# Reading a Nanobody Interface on an Archaeal Thioredoxin

The target is a thioredoxin from Archaea, and the sequence shown may be one domain of it: MEITDRTFEQEVLQSDVPVFVDFWASWCLPCKVIEEILGELEEEFDGQVKICKMNVDRNRFTAQQYDIFGLPTYIIFRNGSPIFRDMAAKSKKEFREIIEKYCL

The binder is a nanobody, a single antibody domain that usually grips its target through three loops, CDR1, CDR2 and CDR3. The starting sequence is: QVQLVESGGGLVQAGGSLRLSCAASGIIASMTIMAWYRQDPGKQRALVARIYIGGGTTYDDSVKGRFTISRDNAKNTVHLQMNSLKPEDTAVYYCNAVVFSELKIYWGQGTQVTVSS

Predicted complex (target, then binder):
């Protein structure tokens, strides 16, 4: 699900389930592959986690508040609080393990 | 109109404690990301502590274990409990609110904290 500065509060901060936010930009070469992996994982978890993506060039307010200085960056939110943050490309197995650890 | 009013600053000896308060109006502090920043002369404001909507907190490494950010929902205030103060903690401290519905950041006027050796 693509989100923006104007939908971030509703879709992420006010979510009833944990939210995995994938921060991306068009200049981030690995970001497209990661988006595909996360789409597959969201289906596997059947609503237990919400997968969102946010373009940092088009959504600078949110990117600034969470100090997004490099890409790819991932933040997991629970009850409006960031509970996990990491960078760099990861395998599908690594993402699954992270989601299982922090969202379930 | 959103307003943030800091209080509780002052002069204290090293090893002492202060409790800063930030009274908020025009927002609900428990539904807003709130923070304390500090500013040294000639420098940009730097994050000291932040409290998120769900109650999660983050701290600058230099204050971990000494400072605690908290909210008092009944009074619509955010506090910074500052223990084991050092001369290096001397700065102007600012309350900050991030309001996503407006895409805007609000600041208080600042309160001076001075720690004498």
């Amino acid at each position: 699900m693509e989100i923006t500065d104007r939908t971030f509060e509703q879709e992420v901060l006010q979510s009833d389930v944990p939210v995995f936010v994938d921060f991306w930009a068009s200049w981030c070469l690995p970001c497209k592959v990661i988006e595909e992996i996360l789409g597959e994982l969201e289906e596997e978890f059947d609503g237990q986690v919400k997968i969102c993506k946010m373009n940092v060039d088009r959504n600078r307010f949110t990117a600034q508040q969470y100090d997004i200085f490099g890409l790819p960056t991932y933040i997991i939110f629970r009850n409006g609080s960031p509970i996990f943050r990491d960078m760099a490309a990861k395998s599908k197995k690594e993402f699954r393990e992270i989601i299982e650890k922090y969202c379930l | 109109q959103v307003q943030l009013v800091e209080s509780g600053g002052g002069l204290v000896q090293a090893g002492g404690s202060l409790r800063l308060s930030c009274a908020a109006s025009g927002i609900i502090a428990s539904m807003t990301i709130m923070a304390w920043y500090r500013q040294d002369p000639g420098k940009q404001r730097a994050l000291v502590a932040r409290i998120y909507i769900g109650g999660g907190t983050t701290y600058d490494d230099s204050v971990k274990g000494r400072f605690t950010i908290s909210r008092d929902n009944a009074k619509n205030t955010v506090h910074l409990q500052m223990n084991s103060l050092k001369p290096e903690d001397t700065a102007v401290y600012y309350c900050n609110a991030v309001v996503f519905s407006e895409l805007k950041i609000y600041w208080g006027q600042g309160t001076q904290v001075t720690v004498s050796s």

Residues are numbered sequentially along each chain as shown, not by an antibody numbering scheme. The structures and every claim about binding below come from a structure prediction model, and no laboratory test stands behind them.

Thioredoxins are small proteins best known for reducing disulfide bonds. The surface patch studied here combines helices, strand ends and loops. Its greasy part includes the target's Phe8, Leu13, Phe61 and Tyr66. Acidic residues such as Asp5 and Glu9 sit close by, and Asn79, Gly80, Ser81 and Pro82 form another edge.

In the starting model, CDR3 of the binder covers the greasy part. Phe100 reaches Phe8, Glu9, Leu13, Phe61, Thr62 and Gln65, while Val98, Leu103 and Ile105 all meet Phe61. CDR2 takes the other edge: Tyr52 lies against Tyr66, Ser81 and Pro82, Ile53 meets Leu13, Gly54 shares a backbone-to-backbone hydrogen bond with Asn79, and the backbone of Gly56 bonds to Ser81. The starting binder is the first incumbent, the design each new one must beat.

## 1. G54R and K104T

Design 1 places G54R in CDR2 and K104T in CDR3 of the starting binder. Predicted binding is weaker, so the incumbent stays. Gly54 loses its backbone bond to the target's Asn79. In exchange, Arg54 packs against Asn79, forms a salt bridge with Asp16 and hydrogen-bonds to the backbone of Ser15. Position 104 has only marginal contact with Phe61 before and after. Perhaps the new polar contacts do not repay the lost backbone bond, though the two mutations are not separated here.

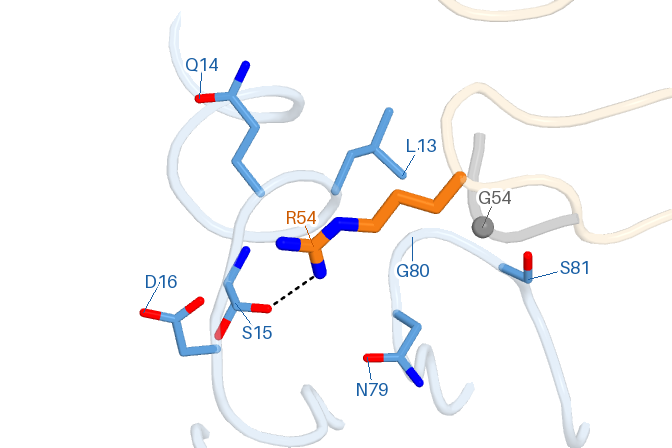
G54R in close-up, with the old side chain in gray, the new one in orange and target residues including Ser15, Asp16 and Asn79 in blue. Each close-up shows one of several predicted models, with close polar atoms joined by dashes; the description keeps to bonds found in a majority of the models.

## 2. S30R and T32N

Design 2 puts two mutations into CDR1 of the starting binder, S30R and T32N. The pair is predicted to be advantageous, and both mutations carry forward in a new incumbent. Neither Ser30 nor Thr32 has a steady contact with the target. Arg30 forms a salt bridge with Glu9 and packs against Gln14; Asn32 hydrogen-bonds to Glu9 and rests against Glu9 and Leu13. Phe100 gives up its own contact with Glu9. A positive charge and a polar amide plausibly suit this acidic spot, but the pair is tested only together.

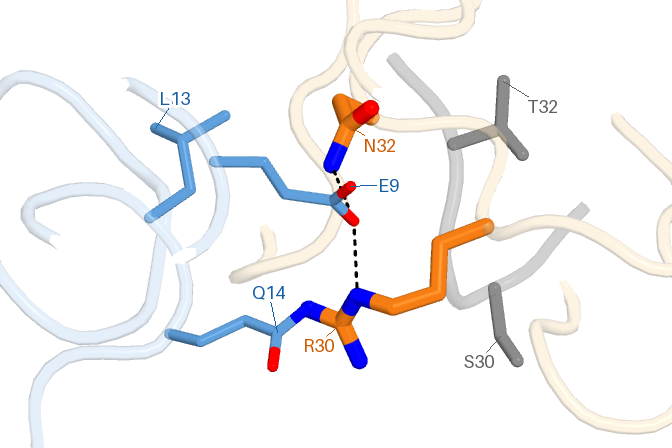
S30R and T32N in close-up, with the target's Glu9, Leu13 and Gln14.

## 3. I53L, G54R and K104T

Design 3 adds I53L, G54R and K104T to the incumbent. It scores below the incumbent in the model, and none of the three is kept. Ile53 now only grazes Asn79 and Gly80, and Leu53 has no steady contact at all. Arg54 packs against Asn79 but again replaces the glycine's backbone bond, this time without a salt bridge. Thr104 stays at the margin of Phe61, as Lys104 does. Arg30 also loses its packing on Gln14. The missing backbone bond may be part of the cost.

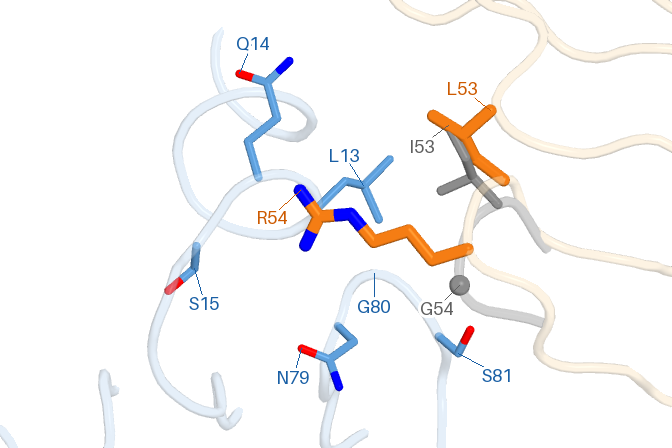
I53L and G54R in close-up, with target residues including Leu13, Asn79 and Gly80.

## 4. M31I, G54R and K104T

Design 4 brings M31I, G54R and K104T to the same incumbent. Predicted binding is far weaker, and the incumbent is unchanged. Residue 31 in CDR1 has no steady target contact as methionine or as isoleucine. Arg54 again packs against Asn79 in place of the backbone bond, and position 104 still brushes Phe61. The losses spread: Arg30 leaves Gln14, Asn32 no longer packs against Glu9, and the backbone of Gly56 drops its bond to Ser81. This wider loosening fits the large predicted drop, without showing which mutation starts it.

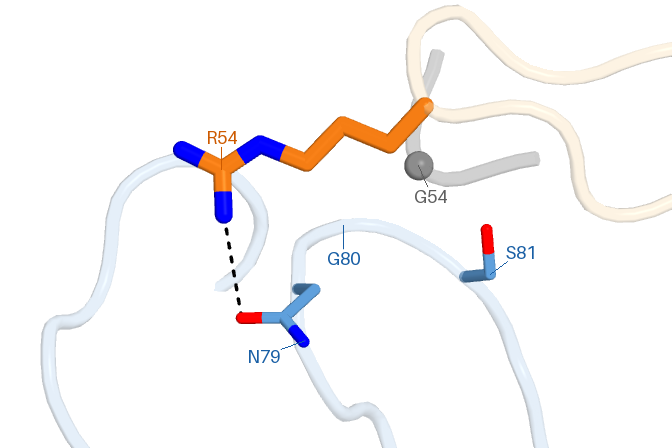
G54R in close-up, with the target's Asn79, Gly80 and Ser81.

## 5. G54R and K104T

Design 5 tests G54R and K104T without a third mutation, now on the incumbent that carries Arg30 and Asn32. The pair is predicted to be strongly damaging, and the incumbent holds. Arg54 packs against Asn79 after the glycine's backbone bond is lost, position 104 is as marginal as before, and Arg30 loses its packing on Gln14. Comparison with design 3 is useful: the same pair with I53L shows a smaller predicted loss. That hints that Leu53 is not the source of the trouble.

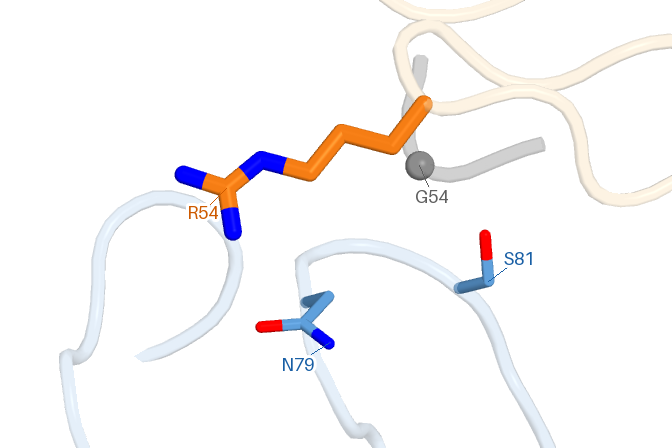
G54R in close-up, with the target's Asn79 and Ser81.

## 6. Y52R, G56N and S101E

Design 6 combines Y52R and G56N in CDR2 with S101E in CDR3. It scores below the incumbent in the model and is set aside. In the incumbent, Tyr52 packs against Tyr66, Ser81 and Pro82, while the backbones of Gly56 and Ser101 bond to Ser81 and Glu9. In the new model the binder sits differently on the target: Arg52 forms a salt bridge with Glu43, and Asn56 and Glu101 have no steady contacts. Swapping an aromatic ring for a charged chain probably suits the original patch poorly, but the three mutations cannot be told apart.

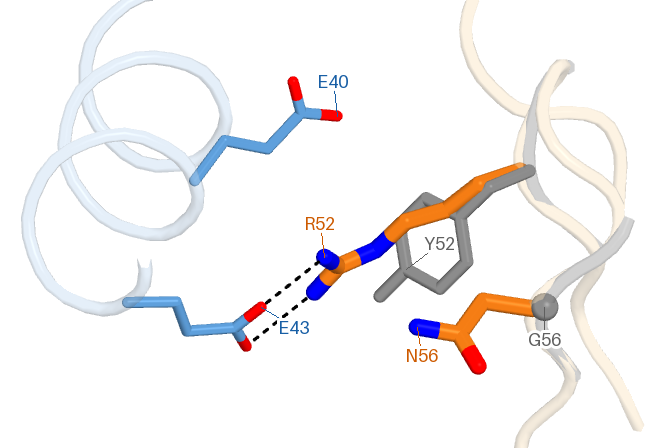
Y52R and G56N in close-up, with the old binder laid onto the new pose and the target's Glu40 and Glu43 shown.

## 7. N32G, G55P and I105M

Design 7 carries one mutation in each loop: N32G, G55P and I105M. Predicted binding is far weaker, so the incumbent remains. Gly32 has none of the contacts that Asn32 makes with Glu9 and Leu13. Pro55 only brushes Ser81, where the glycine's backbone forms a hydrogen bond, and Met105 loses Ile105's packing on Phe61. Nearby, Tyr52 leaves Ser81 and Phe100 leaves Thr62. Glycine has no side chain with which to reach Glu9, which likely contributes, though contacts disappear at all three sites.

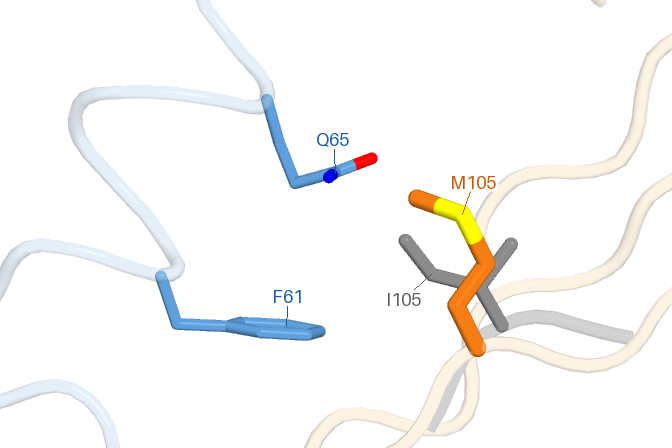
I105M in close-up, with the target's Phe61 and Gln65.

## 8. I53T, L103V and I105P

Design 8 introduces I53T, L103V and I105P. It is predicted to be strongly damaging, and nothing carries forward. In the incumbent, Ile53 grazes Asn79 and Gly80, Leu103 packs against Asp5, Arg6 and Phe61, and Ile105 packs against Phe61. The model finds no reliable placement for the variant, so its new contacts cannot be read. Valine is smaller than leucine and may fill the space by Phe61 less well, but that remains a guess.

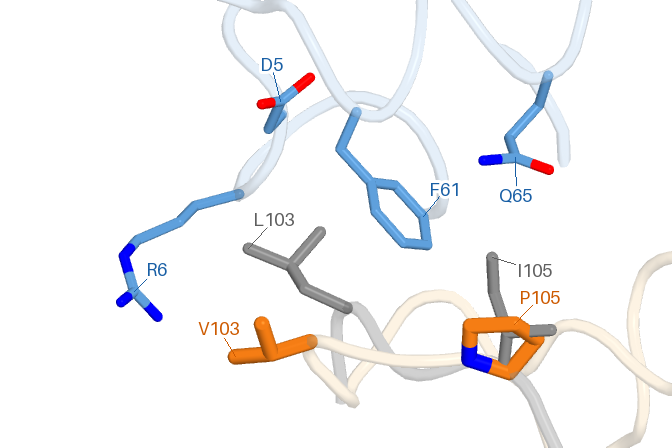
L103V and I105P in close-up, with the variant laid onto the earlier design's pose beside target residues including Asp5, Arg6 and Phe61.

## 9. G55R, S101T and I105T

Design 9 combines G55R with S101T and I105T. The model scores it far below the incumbent, which stays in place. Before the change, the backbones of Gly55 and Ser101 bond to Ser81 and Glu9, and Ile105 rests on Phe61. Afterwards the predicted placement is too uncertain to interpret. Threonine is more polar than isoleucine, so it is probably a poorer partner for Phe61; the other two mutations could matter as much.

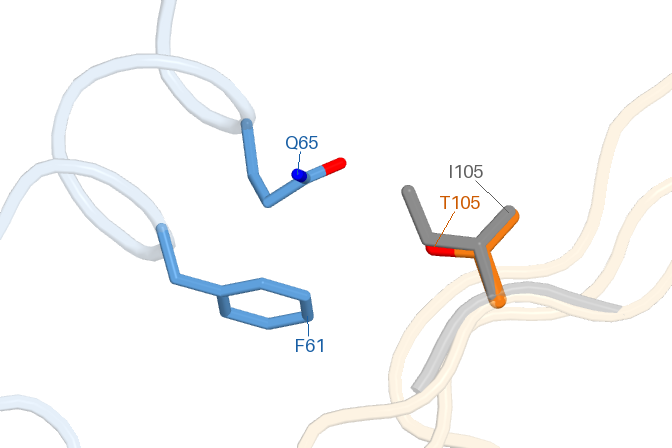
I105T in close-up, with the variant laid onto the earlier design's pose beside the target's Phe61 and Gln65.

## 10. G54N, K104A and I105D

Design 10 tests G54N, K104A and I105D together. Predicted binding is far weaker, and the incumbent stands. Asn54 exchanges the backbone bond with Asn79 for hydrogen bonds and packing at Ser81. Ala104 grazes Phe61 just as Lys104 does, but Asp105 is left with marginal contact where Ile105 packs. Asn32 also stops packing against Glu9, and Gly56 loses its backbone bond to Ser81. A negative charge is a likely mismatch for the greasy ring of Phe61.

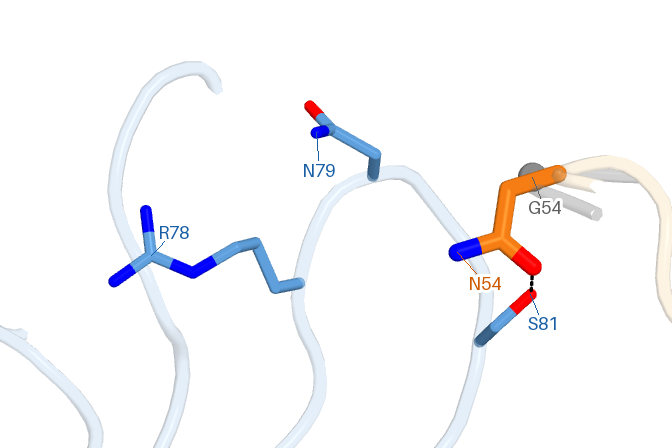
G54N in close-up, with the target's Arg78, Asn79 and Ser81.

## 11. G54S and K104Y

Design 11 pairs G54S with K104Y. The combination is predicted to be strongly damaging, leaving the incumbent as it is. Gly54 starts with its backbone bond to Asn79, and Lys104 with a marginal contact at Phe61. The model offers no dependable pose for the variant, so it cannot show whether Tyr104 gains anything from the nearby ring. The contacts do not explain this result.

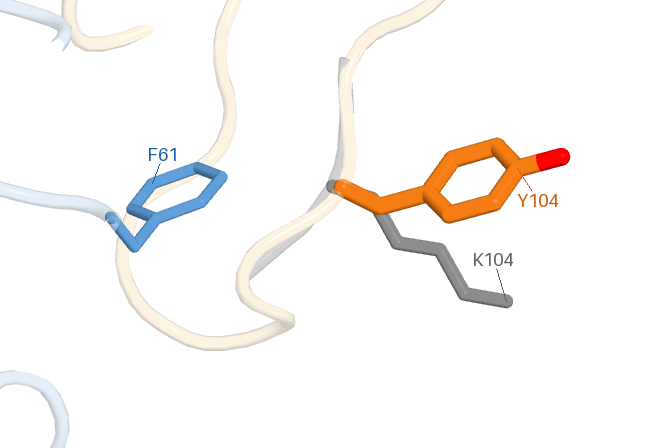
K104Y in close-up, with the variant laid onto the earlier design's pose beside the target's Phe61.

## 12. I33G, G54L and S101K

Design 12 spreads I33G, G54L and S101K over the three loops. It scores far below the incumbent in the model and is not kept. Ile33 has light contact with Gln65 and Tyr66, while Gly54 and Ser101 supply backbone bonds to Asn79 and Glu9. No trustworthy arrangement emerges for the variant. The lysine's positive charge near Glu9 does not rescue the design as a whole, and the separate effects stay unknown.

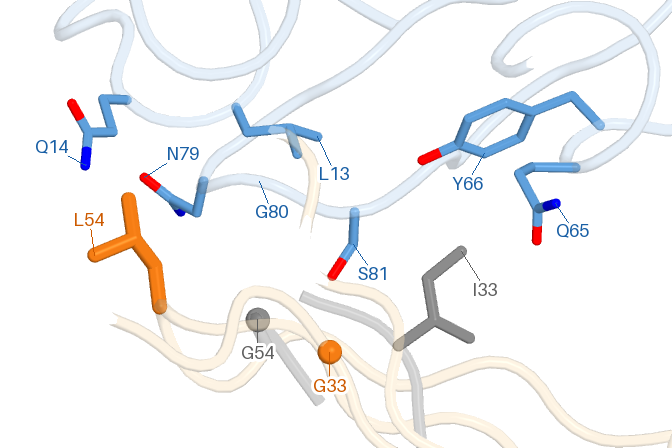
I33G and G54L in close-up, with target residues including Tyr66, Asn79 and Gly80.

## 13. I33L and S101H

Design 13 joins I33L in CDR1 to S101H in CDR3. Predicted binding is far weaker, and the incumbent does not change. Leu33 actually gains packing against Tyr66, where Ile33 has only light contact. His101, however, merely brushes Glu9 after the backbone bond there is lost, and Asn32 no longer packs against Glu9. The weakened contacts around Glu9 probably outweigh the gain at Tyr66.

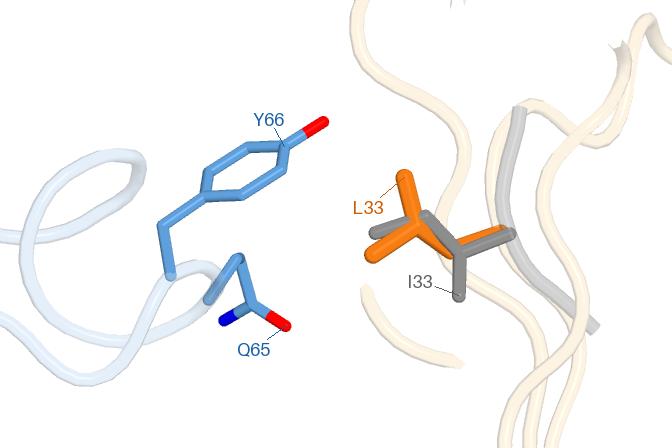
I33L in close-up, with the target's Gln65 and Tyr66.

## 14. R30K, F100L and L103W

Design 14 contains R30K, F100L and L103W. The trio is predicted to be strongly damaging, and the incumbent is retained. Arg30 bridges to Glu9 and packs against Gln14. Phe100 covers Phe8, Leu13, Phe61, Thr62, Gln65 and Tyr66, and Leu103 lies against Asp5, Arg6 and Phe61. The variant has no reliable predicted pose. Lysine keeps the positive charge, whereas F100L removes an aromatic ring from the middle of the interface, a plausible but unproven cause.

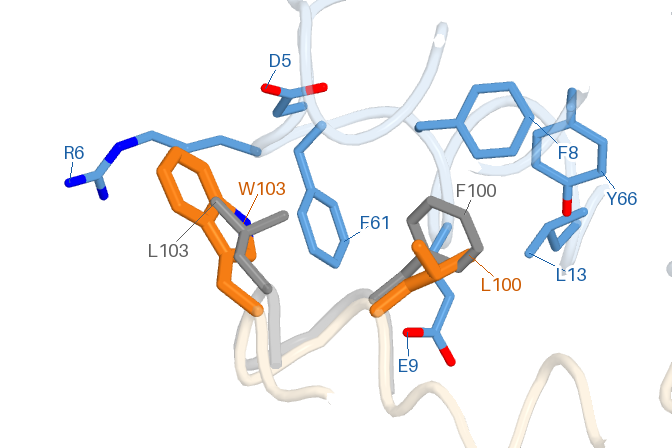
F100L and L103W in close-up, with target residues including Asp5, Phe8, Leu13 and Phe61.

## 15. F100Y and L103N

Design 15 changes two CDR3 residues, F100Y and L103N. It scores far below the incumbent in the model and goes no further. Tyr100 keeps most of the phenylalanine's contacts, loses Gln65, and adds contact with Glu9 and a hydrogen bond to Thr62. Asn103 only grazes Asp5 and Phe61, where Leu103 packs firmly. Asn32 also loses its packing on Glu9. The polar asparagine is probably a poor match for Phe61, though Tyr100 is not cleared of blame.

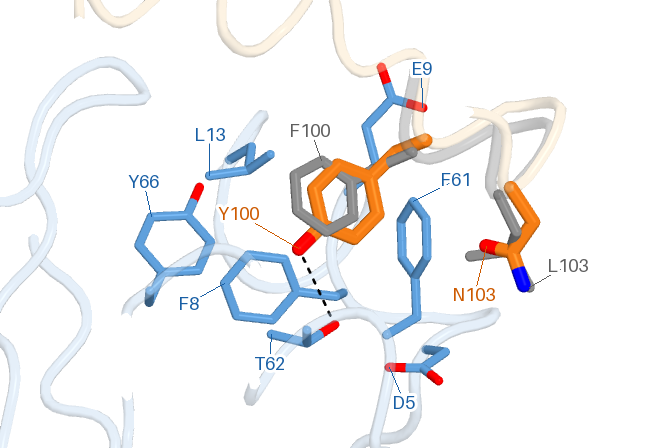
F100Y and L103N in close-up, with target residues including Asp5, Phe8, Phe61 and Thr62.

## 16. A29G, I53L and K104T

Design 16 adds A29G, I53L and K104T to the incumbent. Predicted binding is stronger, and all three mutations carry forward in a new incumbent. Residue 29 in CDR1 has no steady target contact before or after. Leu53 still grazes Asn79 but not Gly80, and Thr104 touches Phe61 as lightly as Lys104 does. These contacts do not explain the gain, and no single mutation can claim it. The design does show that I53L and K104T can sit in an improved binder when Gly54 is left alone.

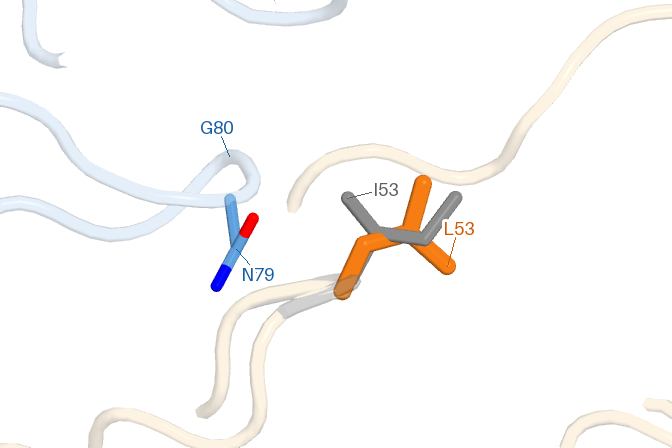
I53L in close-up, with the target's Asn79 and Gly80.

## 17. I33W, R50A and T104V

Design 17 applies I33W, R50A and T104V to the new incumbent. It is predicted to be strongly damaging, so the incumbent survives. Here Ile33 packs against Tyr66, Arg50 in CDR2 forms a salt bridge with Asp67, and Thr104 lightly touches Phe61. The model gives the variant no dependable placement. Alanine carries no charge to pair with Asp67, which may explain part of the loss; the bulk of Trp33 is another candidate.

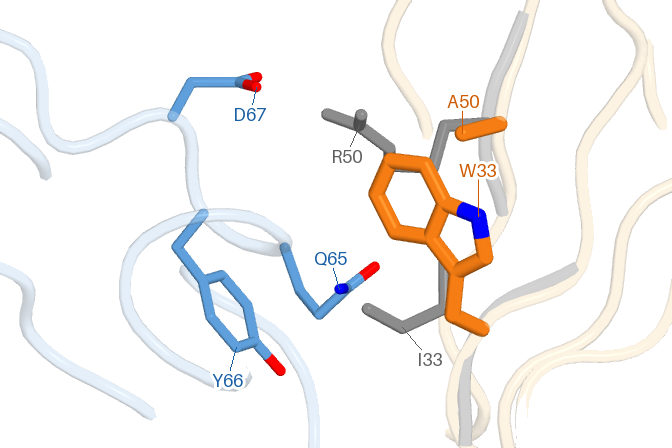
I33W and R50A in close-up, with the variant laid onto the earlier design's pose beside the target's Gln65, Tyr66 and Asp67.

## 18. Y52I and G55D

Design 18 makes two CDR2 mutations, Y52I and G55D. Predicted binding is far weaker, and neither is retained. Tyr52 packs against Tyr66, Ser81 and Pro82, while Gly55 only brushes Ser81 in this incumbent. The variant's pose is too uncertain to read. Isoleucine is greasy but lacks tyrosine's aromatic ring, a likely though unisolated disadvantage beside Tyr66 and Pro82.

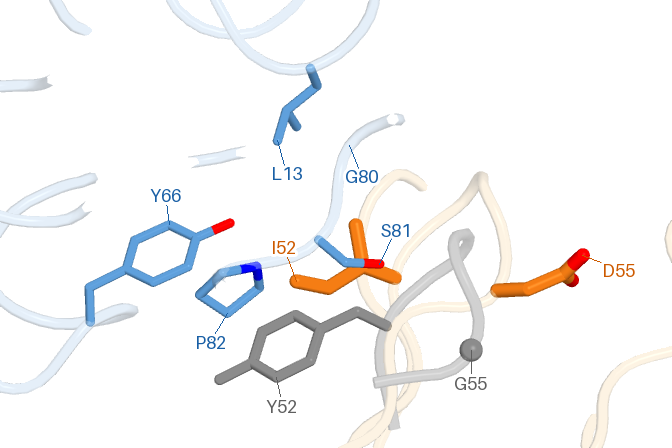
Y52I and G55D in close-up, with target residues including Tyr66, Ser81 and Pro82.

## 19. M31I and T58N

Design 19 pairs M31I in CDR1 with T58N in CDR2. The pair is predicted to be tolerated: it scores about level with the incumbent, which therefore stays. Neither position has a steady target contact before or after the change. That fits the flat result, since swaps away from the interface have little to disturb.

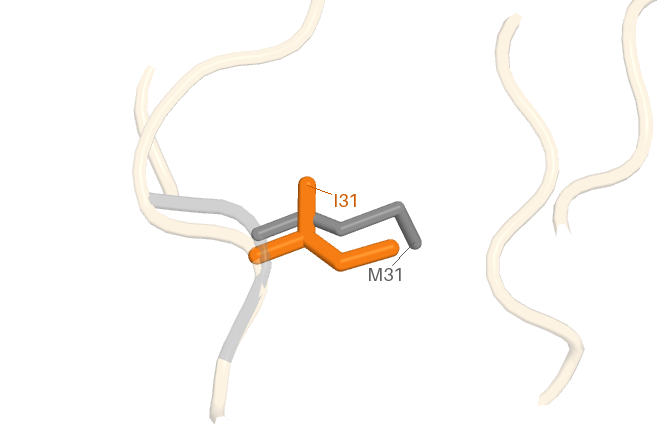
M31I in close-up, with no target residue near enough to be drawn.

## The best design

Design 16 finishes as the overall best, with predicted binding far stronger than that of the starting binder. It differs from the start by A29G, S30R, T32N, I53L and K104T: QVQLVESGGGLVQAGGSLRLSCAASGIIGRMNIMAWYRQDPGKQRALVARIYLGGGTTYDDSVKGRFTISRDNAKNTVHLQMNSLKPEDTAVYYCNAVVFSELTIYWGQGTQVTVSS

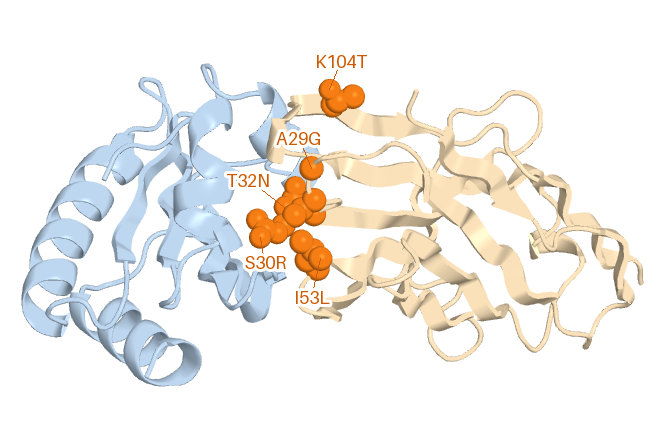
The whole final complex, with the target in pale blue, the binder in pale orange and the side chains that differ from the start as orange spheres.

## What this target wants from a binder

The predictions favor an aromatic and greasy CDR3. Phe100 sits at its center, reaching Phe8, Leu13, Phe61 and Tyr66, with Val98, Leu103 and Ile105 around Phe61. Every tested replacement at 100, 103 or 105 belongs to a design predicted to be far weaker, always alongside other mutations. Polar or charged side chains look especially unpromising at 103 and 105.

In CDR1, the predictions favor Arg30 and Asn32 near Glu9 and Gln14. Arg30's partner shifts, from a salt bridge with Glu9 to a hydrogen bond with Gln14 in the final model, so its exact role is less settled than that of Asn32. Ile33 is worth keeping against Tyr66.

In CDR2, they favor the aromatic Tyr52 against Tyr66, Ser81 and Pro82, and the positive Arg50 facing Asp67. The glycines at 54, 55 and 56 deserve caution. Every design that replaces one scores below its incumbent, and Gly54 and Gly56 keep backbone bonds to Asn79 and Ser81 in the final model. Ser101 is also best left alone, since all four replacements appear in weaker designs.

Freedom lies at the margins. Met31 and Thr58 look tolerant, and Gly29, Leu53 and Thr104 are compatible with the best prediction, though their separate effects are unknown. The approach the predictions favor is to hold the greasy center and the backbone bonds, add matching polar groups near the acidic residues, and avoid side chains on the CDR2 glycines.